# Side-chain substitutions in a minibinder against an actinomycete DUF1330 protein

A surface made largely of small and aliphatic side chains offers few directional interactions with which to hold a partner in register. This is the problem posed by the site considered here, on a DUF1330 domain-containing protein from Actinomycetes, where helices, strands and loops present mostly nonpolar groups interspersed with serines and acidic residues.

Target sequence: MSKGYVIFTEKISDSDALAAYSAAAVPSVIAAGGTAIIAGPPHLVAEGNWHGDITVVLEFESVATANAWYTGPDYQAVIAQRHEAATSNVVILEGFTPPTLA

Starting 73-residue minibinder: SEEEKREAEKEYRKIMKRTKSPKLRRAATFLYEKFLEQFKKASSSGSSKALKKARFYLALLYLLFNLDYYFSN

Predicted starting complex, target first:
Amino acid sequence: MSKGYVIFTEKISDSDALAAYSAAAVPSVIAAGGTAIIAGPPHLVAEGNWHGDITVVLEFESVATANAWYTGPDYQAVIAQRHEAATSNVVILEGFTPPTLA
Amino acid sequence: SEEEKREAEKEYRKIMKRTKSPKLRRAATFLYEKFLEQFKKASSSGSSKALKKARFYLALLYLLFNLDYYFSN
């Protein structure tokens, strides 16, 4: 089963509020079996423009789990705190398992 | 690992020394305490689930340091 990913690019307007939001959101991510695999500023914007001051990538066991977390009551209860702290782009992506080569 | 415990303590102490923000201090304290809880569980039982949770809390401590260092004025 392919993993699910939620990618946030966040242009920060209140870093203290973003920190408080992040701590408040953690229990919902853990309850859904998720983890953070990227959380910080880009090391380098190699080409083009990159939205946001930081990028966060959450990994879940499936895209269905990622979507259920995002739309679920626990996360939705704190989402307004993120909106107050940052302007974000958020995307939910399905991972893929590359074919095994013989 | 013991290295991961030292890293978490280092990041927590950096935040607590630098920040004047009560919200950031509370968030850092919460994450550090949760890290220690899961680290102890992972160390005593070998639980890979607890180790993954501890690493999640450590990643967020790194995020909080970056917020304080690069984005707070």

All structures and binding effects described here are predictions, not measurements. Each round mutates the best design so far, called the reference, and is judged against it. The first reference is the starting design, which cannot be placed on the target with confidence.

## 1. L63I

L63I renders the binder less potent in predicted binding. The mutation moves a branch to the β-carbon in binder helix 3, which generally suits a helix less well. Neither design has a reliable pose, so contacts cannot explain the loss.

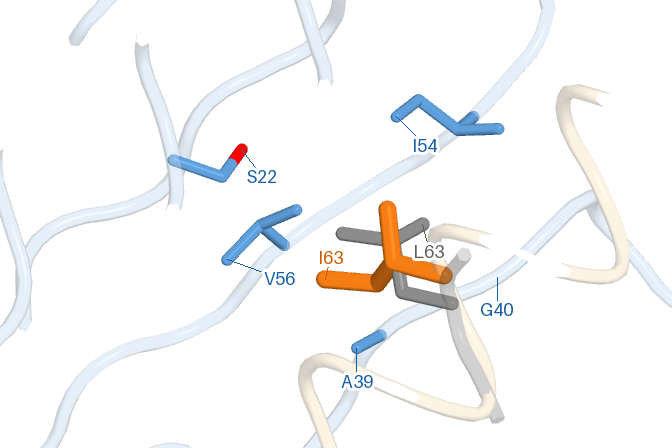
L63I is shown near target S22, A39 and I54, with the old side chain gray, the new one orange and target residues blue. Each close-up shows one of several predicted models, with close polar atoms joined by dashes; some don't hold up in repeat predictions, and the text doesn't count them.

## 2. L24Y

Predicted affinity after L24Y is reduced. A larger, partly polar ring replaces leucine in binder helix 2, and the binding mode remains unresolved.

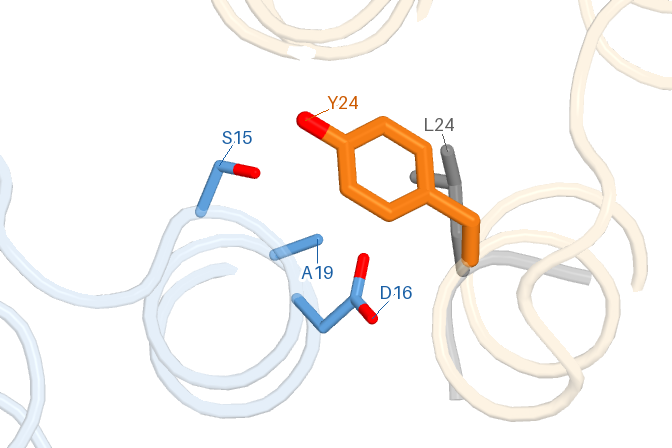
L24Y is shown with target S15, D16 and A19.

## 3. F56W

The expectation is that F56W weakens binding. It enlarges an aromatic side chain in helix 3, but with both poses uncertain, crowding is only a conjecture.

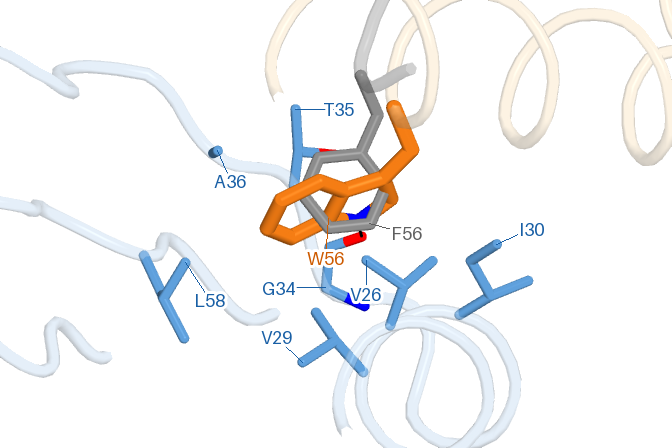
F56W is shown with target residues including V26, I30 and T35.

## 4. S21V

S21V makes the binder a weaker predicted partner. Valine removes a hydrogen-bonding hydroxyl from a binder loop, although no dependable pose shows whether that matters.

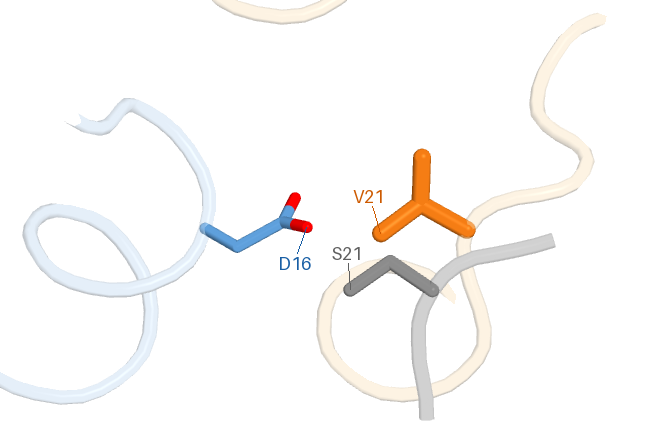
S21V is shown with target D16.

## 5. K53I

Modelled affinity falls after K53I. A flexible, charged side chain in helix 3 becomes a branched hydrocarbon, and the binder's placement stays uncertain.

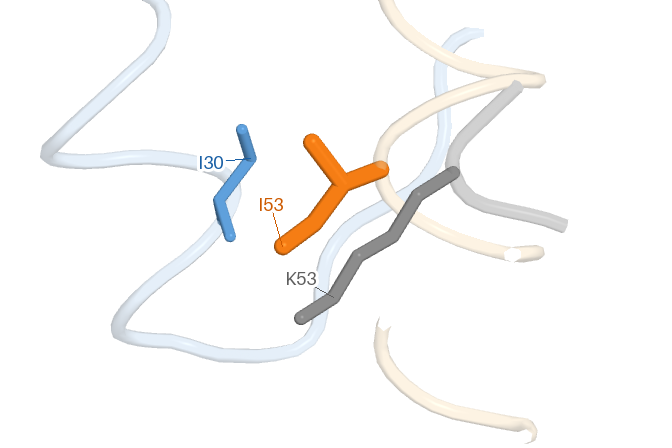
K53I is shown with target I30.

## 6. K53L

K53L is likewise expected to weaken binding, and the pose is still undefined. Because leucine suits helices well, the loss of lysine's charge or reach is a likelier common cause than isoleucine's branching.

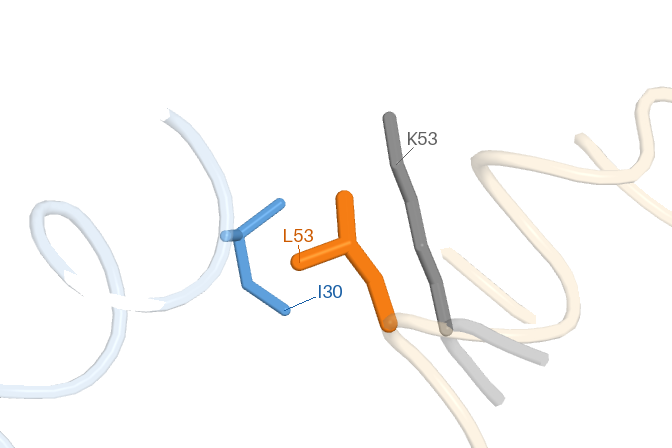
K53L is shown with target I30.

## 7. F30L and F56V

Together, F30L and F56V leave the binder less potent in the prediction. Helices 2 and 3 each lose an aromatic ring. No credible pose emerges, and the two effects cannot be separated.

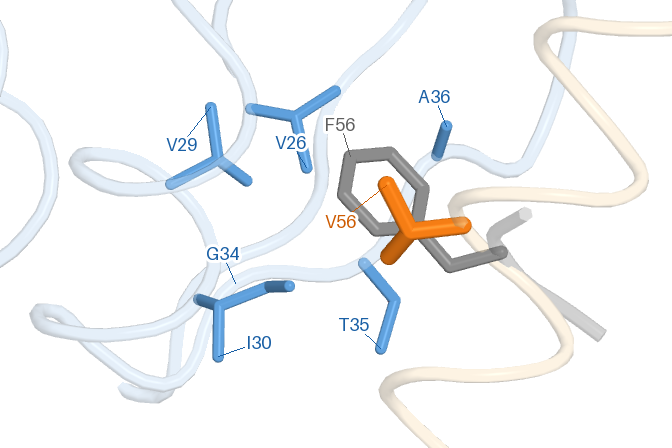
F56V, one of the pair, is shown with target V26, I30 and T35.

## 8. F30V and F56W

Computed affinity after F30V and F56W is reduced, again without a trustworthy pose. F56W is already unfavorable alone, so this says little about valine at binder position 30. The starting design remains the reference.

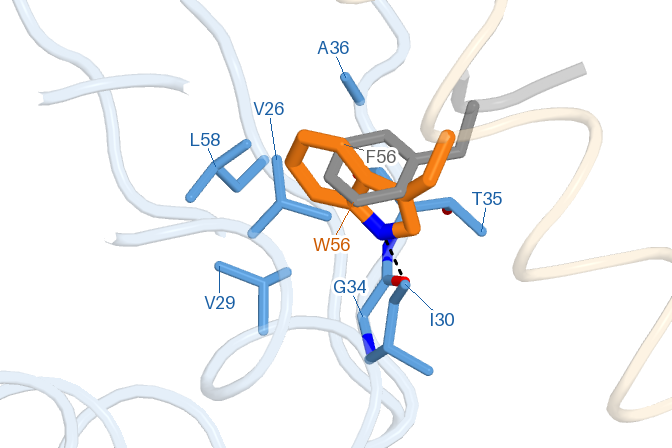
F56W, one of the pair, is shown with target V26, I30 and T35.

## 9. L31A

The prediction is that L31A greatly strengthens binding. The binder now adopts a defined pose, yet its A31, in helix 2, makes no persistent contact with the target. The benefit therefore appears indirect: removing bulk may let the binder's helices settle into an arrangement that fits the site. This design becomes the reference.

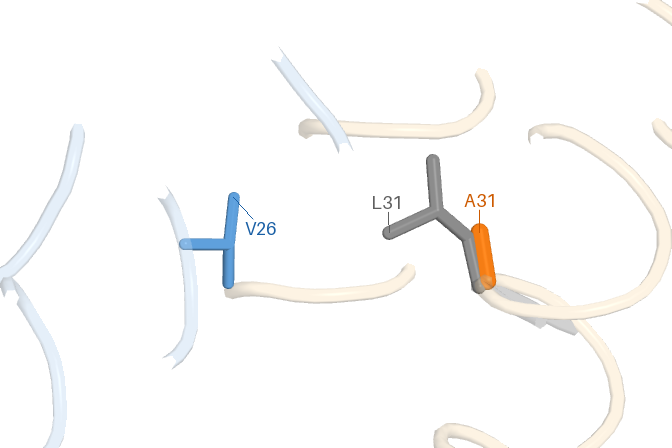
L31A is shown with target V26.

## 10. S72G

S72G renders the binder neither appreciably more nor less potent in the model. Serine and glycine in this terminal loop both only graze target S15, suggesting that the hydroxyl contributes little here. The reference keeps S72.

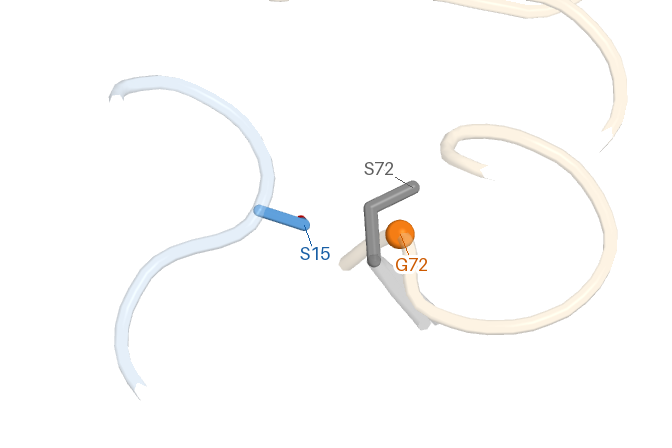
S72G is shown with target S15.

## 11. A59V

Predicted affinity after A59V is improved. Alanine in helix 3 has no stable target contact, whereas valine just reaches A36 and A39 in the target's strands, plausibly filling a small nonpolar gap. Binder K23 also gains contact with target A20, while binder Y70 leaves target P41. A59V is carried forward.

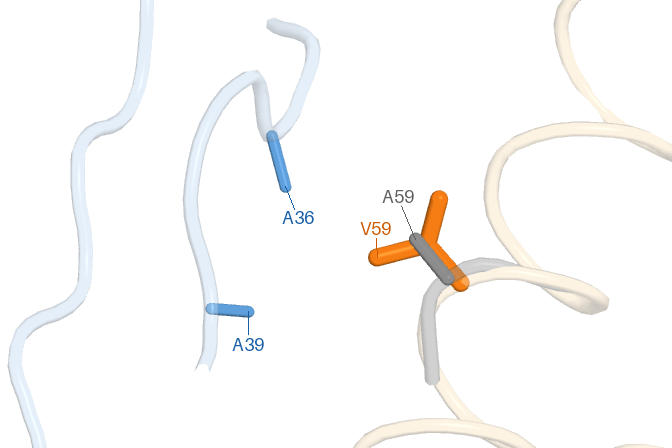
A59V is shown with target A36 and A39.

## 12. L60I

L60I is expected to weaken binding sharply. Leucine in helix 3 rests against target S22, A23 and V26, but isoleucine retains only V26. Since the two are isomers, shape is the likely cause, with leucine's more distant branch better able to cover this helical surface. New contacts of binder V59 with target A36 and binder Y70 with target P41 do not compensate.

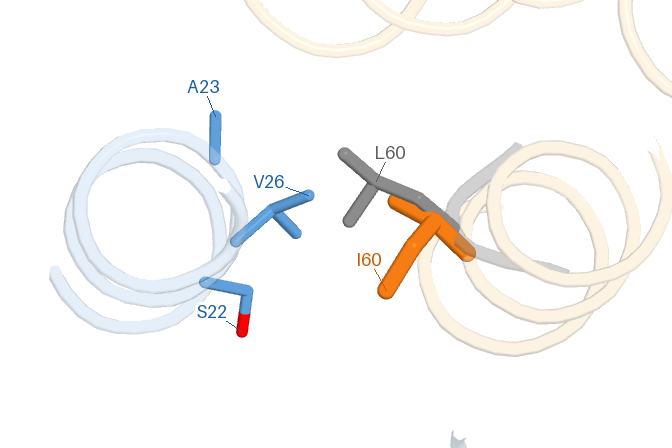
L60I is shown with target S22, A23 and V26.

## 13. A31L

A31L renders the binder far less potent in predicted binding. Restoring leucine abolishes the defined pose, even though the alanine has no lasting target contact. This supports the inference that binder position 31 must stay small for the interface to form.

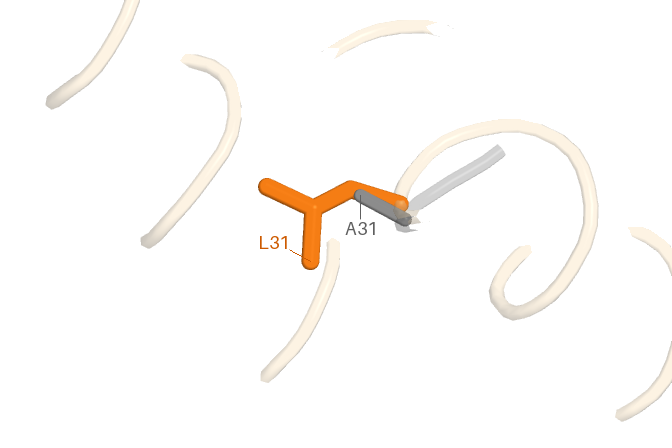
A31L is shown with no target residue close enough to draw.

## 14. Y70L

Modelled affinity after Y70L is essentially unchanged. Unlike tyrosine, leucine at this helix 3 position engages target P41, and binder L67 gains target I54. However, binder F71 loses I54 and exchanges a backbone hydrogen bond with target S15 for packing against it. The gains and losses seem to cancel, and Y70 stays.

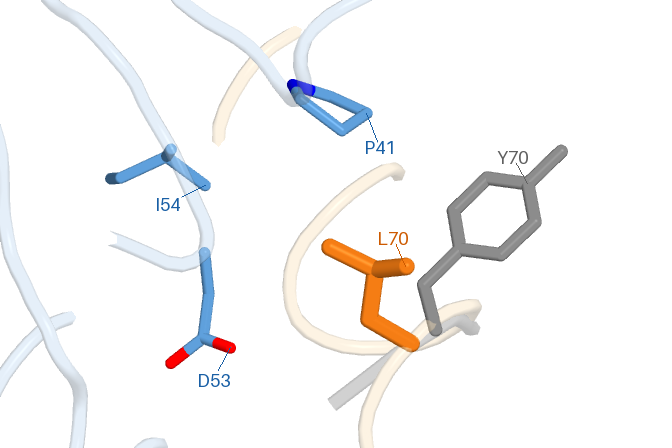
Y70L is shown with target P41, D53 and I54.

## 15. K23S

The calculation suggests that K23S weakens binding. Lysine in helix 2 lies along target D16 and A20, whereas serine reaches only D16, and binder L60 also loses target A23. Lysine's long aliphatic stem probably matters, and its charge may complement the aspartate. The mutation is discarded.

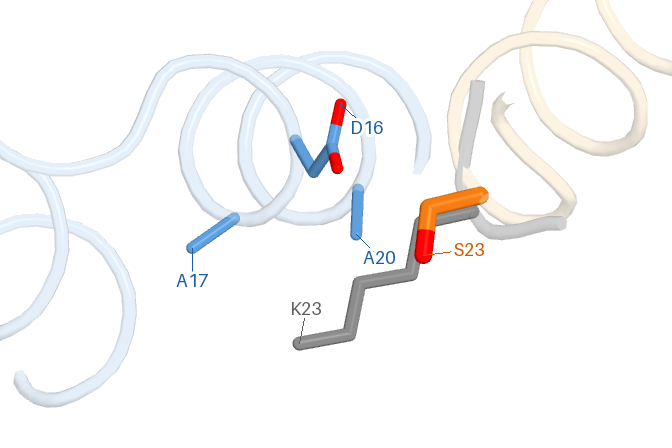
K23S is shown with target D16, A17 and A20.

## 16. A31L and L67I

A31L with L67I makes the binder a much weaker predicted partner. The pose dissolves, and with it the contacts of binder L67 with target L18 and A19. A31L alone suffices for such a loss, so L67I cannot be judged here.

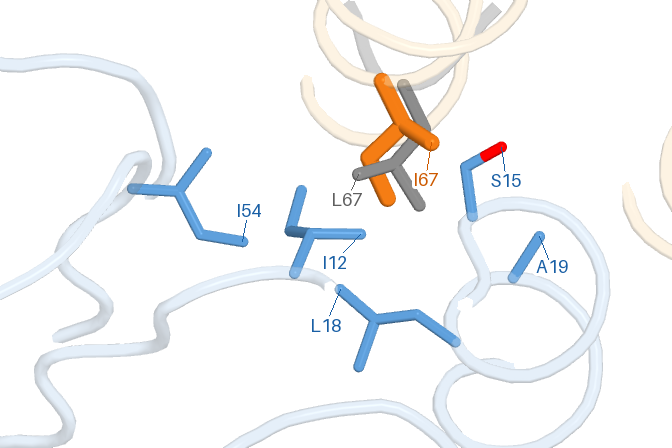
L67I, one of the pair, is shown with target S15, L18 and A19.

## 17. L64V

Computed affinity is lower after L64V. Leucine in helix 3 sits against target A19, which the shorter valine scarcely reaches. A small target side chain presumably needs a longer partner to close the gap. Binder L24 gains contact with target D16, but the reference keeps L64.

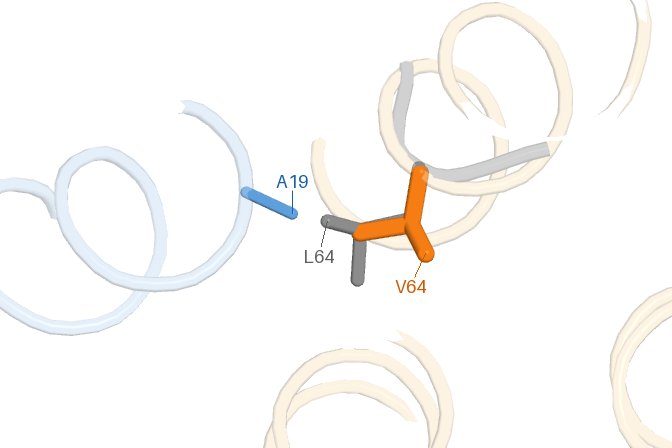
L64V is shown with target A19.

## 18. L67I

L67I alone is expected to leave binding about the same. Isoleucine keeps target L18 and trades A19 for S15, while binder L63 gains target I54. This part of helix 3 apparently accommodates either isomer, unlike position 60. The reference retains L67.

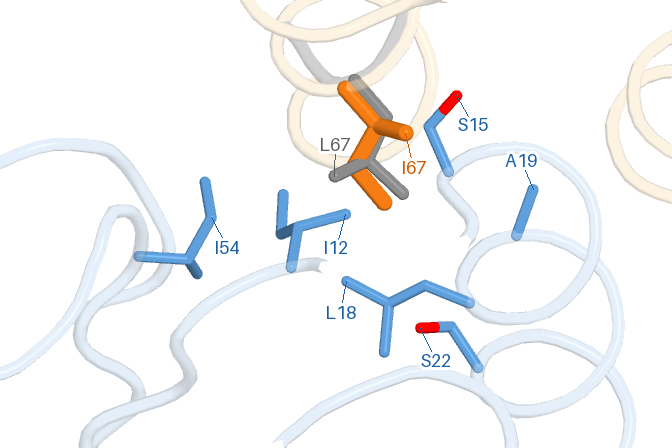
L67I is shown with target residues including S15, L18 and A19.

## 19. F56V and N66Y

F56V and N66Y, both in helix 3, render the binder more potent in the prediction. F56 spans target V26, V29, I30, G34, T35 and A36, of which valine keeps only I30 and T35. At position 66, tyrosine preserves asparagine's contact with target P41 and adds I54. Binder K52 gains a hydrogen bond to the backbone of target G33, V59 settles against target A36, and F71 exchanges target I54 for packing with S15.

The tyrosine ring may cover a nonpolar patch while the smaller valine lets the helix approach more closely, but neither mutation is tested alone. Both are carried forward.

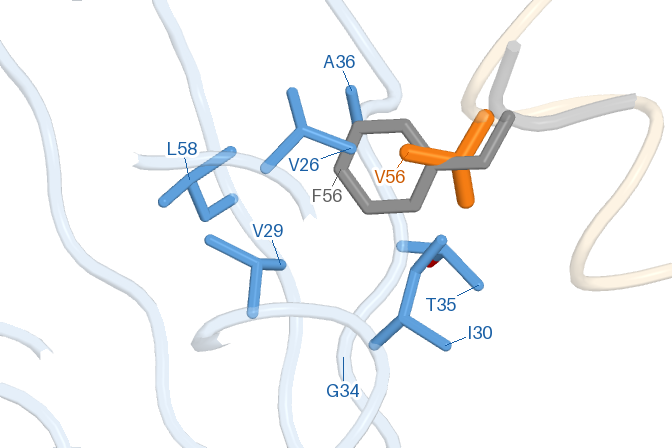
F56V, one of the pair, is shown with target V26, I30, T35 and A36.

## What the target asks of a binder

The best design combines L31A, F56V, A59V and N66Y. It has a confidently modelled interface and far stronger predicted binding than the start.

Final sequence: SEEEKREAEKEYRKIMKRTKSPKLRRAATFAYEKFLEQFKKASSSGSSKALKKARVYLVLLYLLFYLDYYFSN

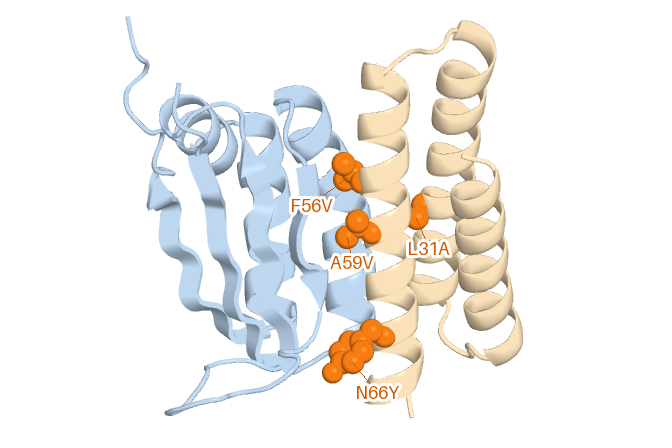
The final complex is shown with the target pale blue, the binder pale orange and the mutated side chains as orange spheres.

The predictions favor a largely nonpolar face on binder helix 3. Against the target's helical surface, they favor leucine at position 60, covering S22, A23 and V26, and at 64, reaching A19. Position 67, beside target L18, accepts leucine or isoleucine. Toward the strands and adjoining loop, they favor valine at 59 and, as a pair, valine at 56 with tyrosine at 66. Binder F30, Y57 and F71 add aromatic contacts whose individual value is untested.

Polar residues border this face. A long lysine is favored at binder position 23, beside target D16 and A20. In the final model, binder S21 and S72 hydrogen-bond to target D16, although S72 appears dispensable in an earlier reference. Binder K52 bonds to the backbone of target G33 and forms a salt bridge with E61.

Above all, the predictions favor alanine over leucine at binder position 31, despite its lack of steady target contact. They also argue against isoleucine at 60 and against shortening the side chains at 23 or 64. L63I, L24Y, F56W, S21V, K53I and K53L are disfavored too, but only in a background without a reliable pose.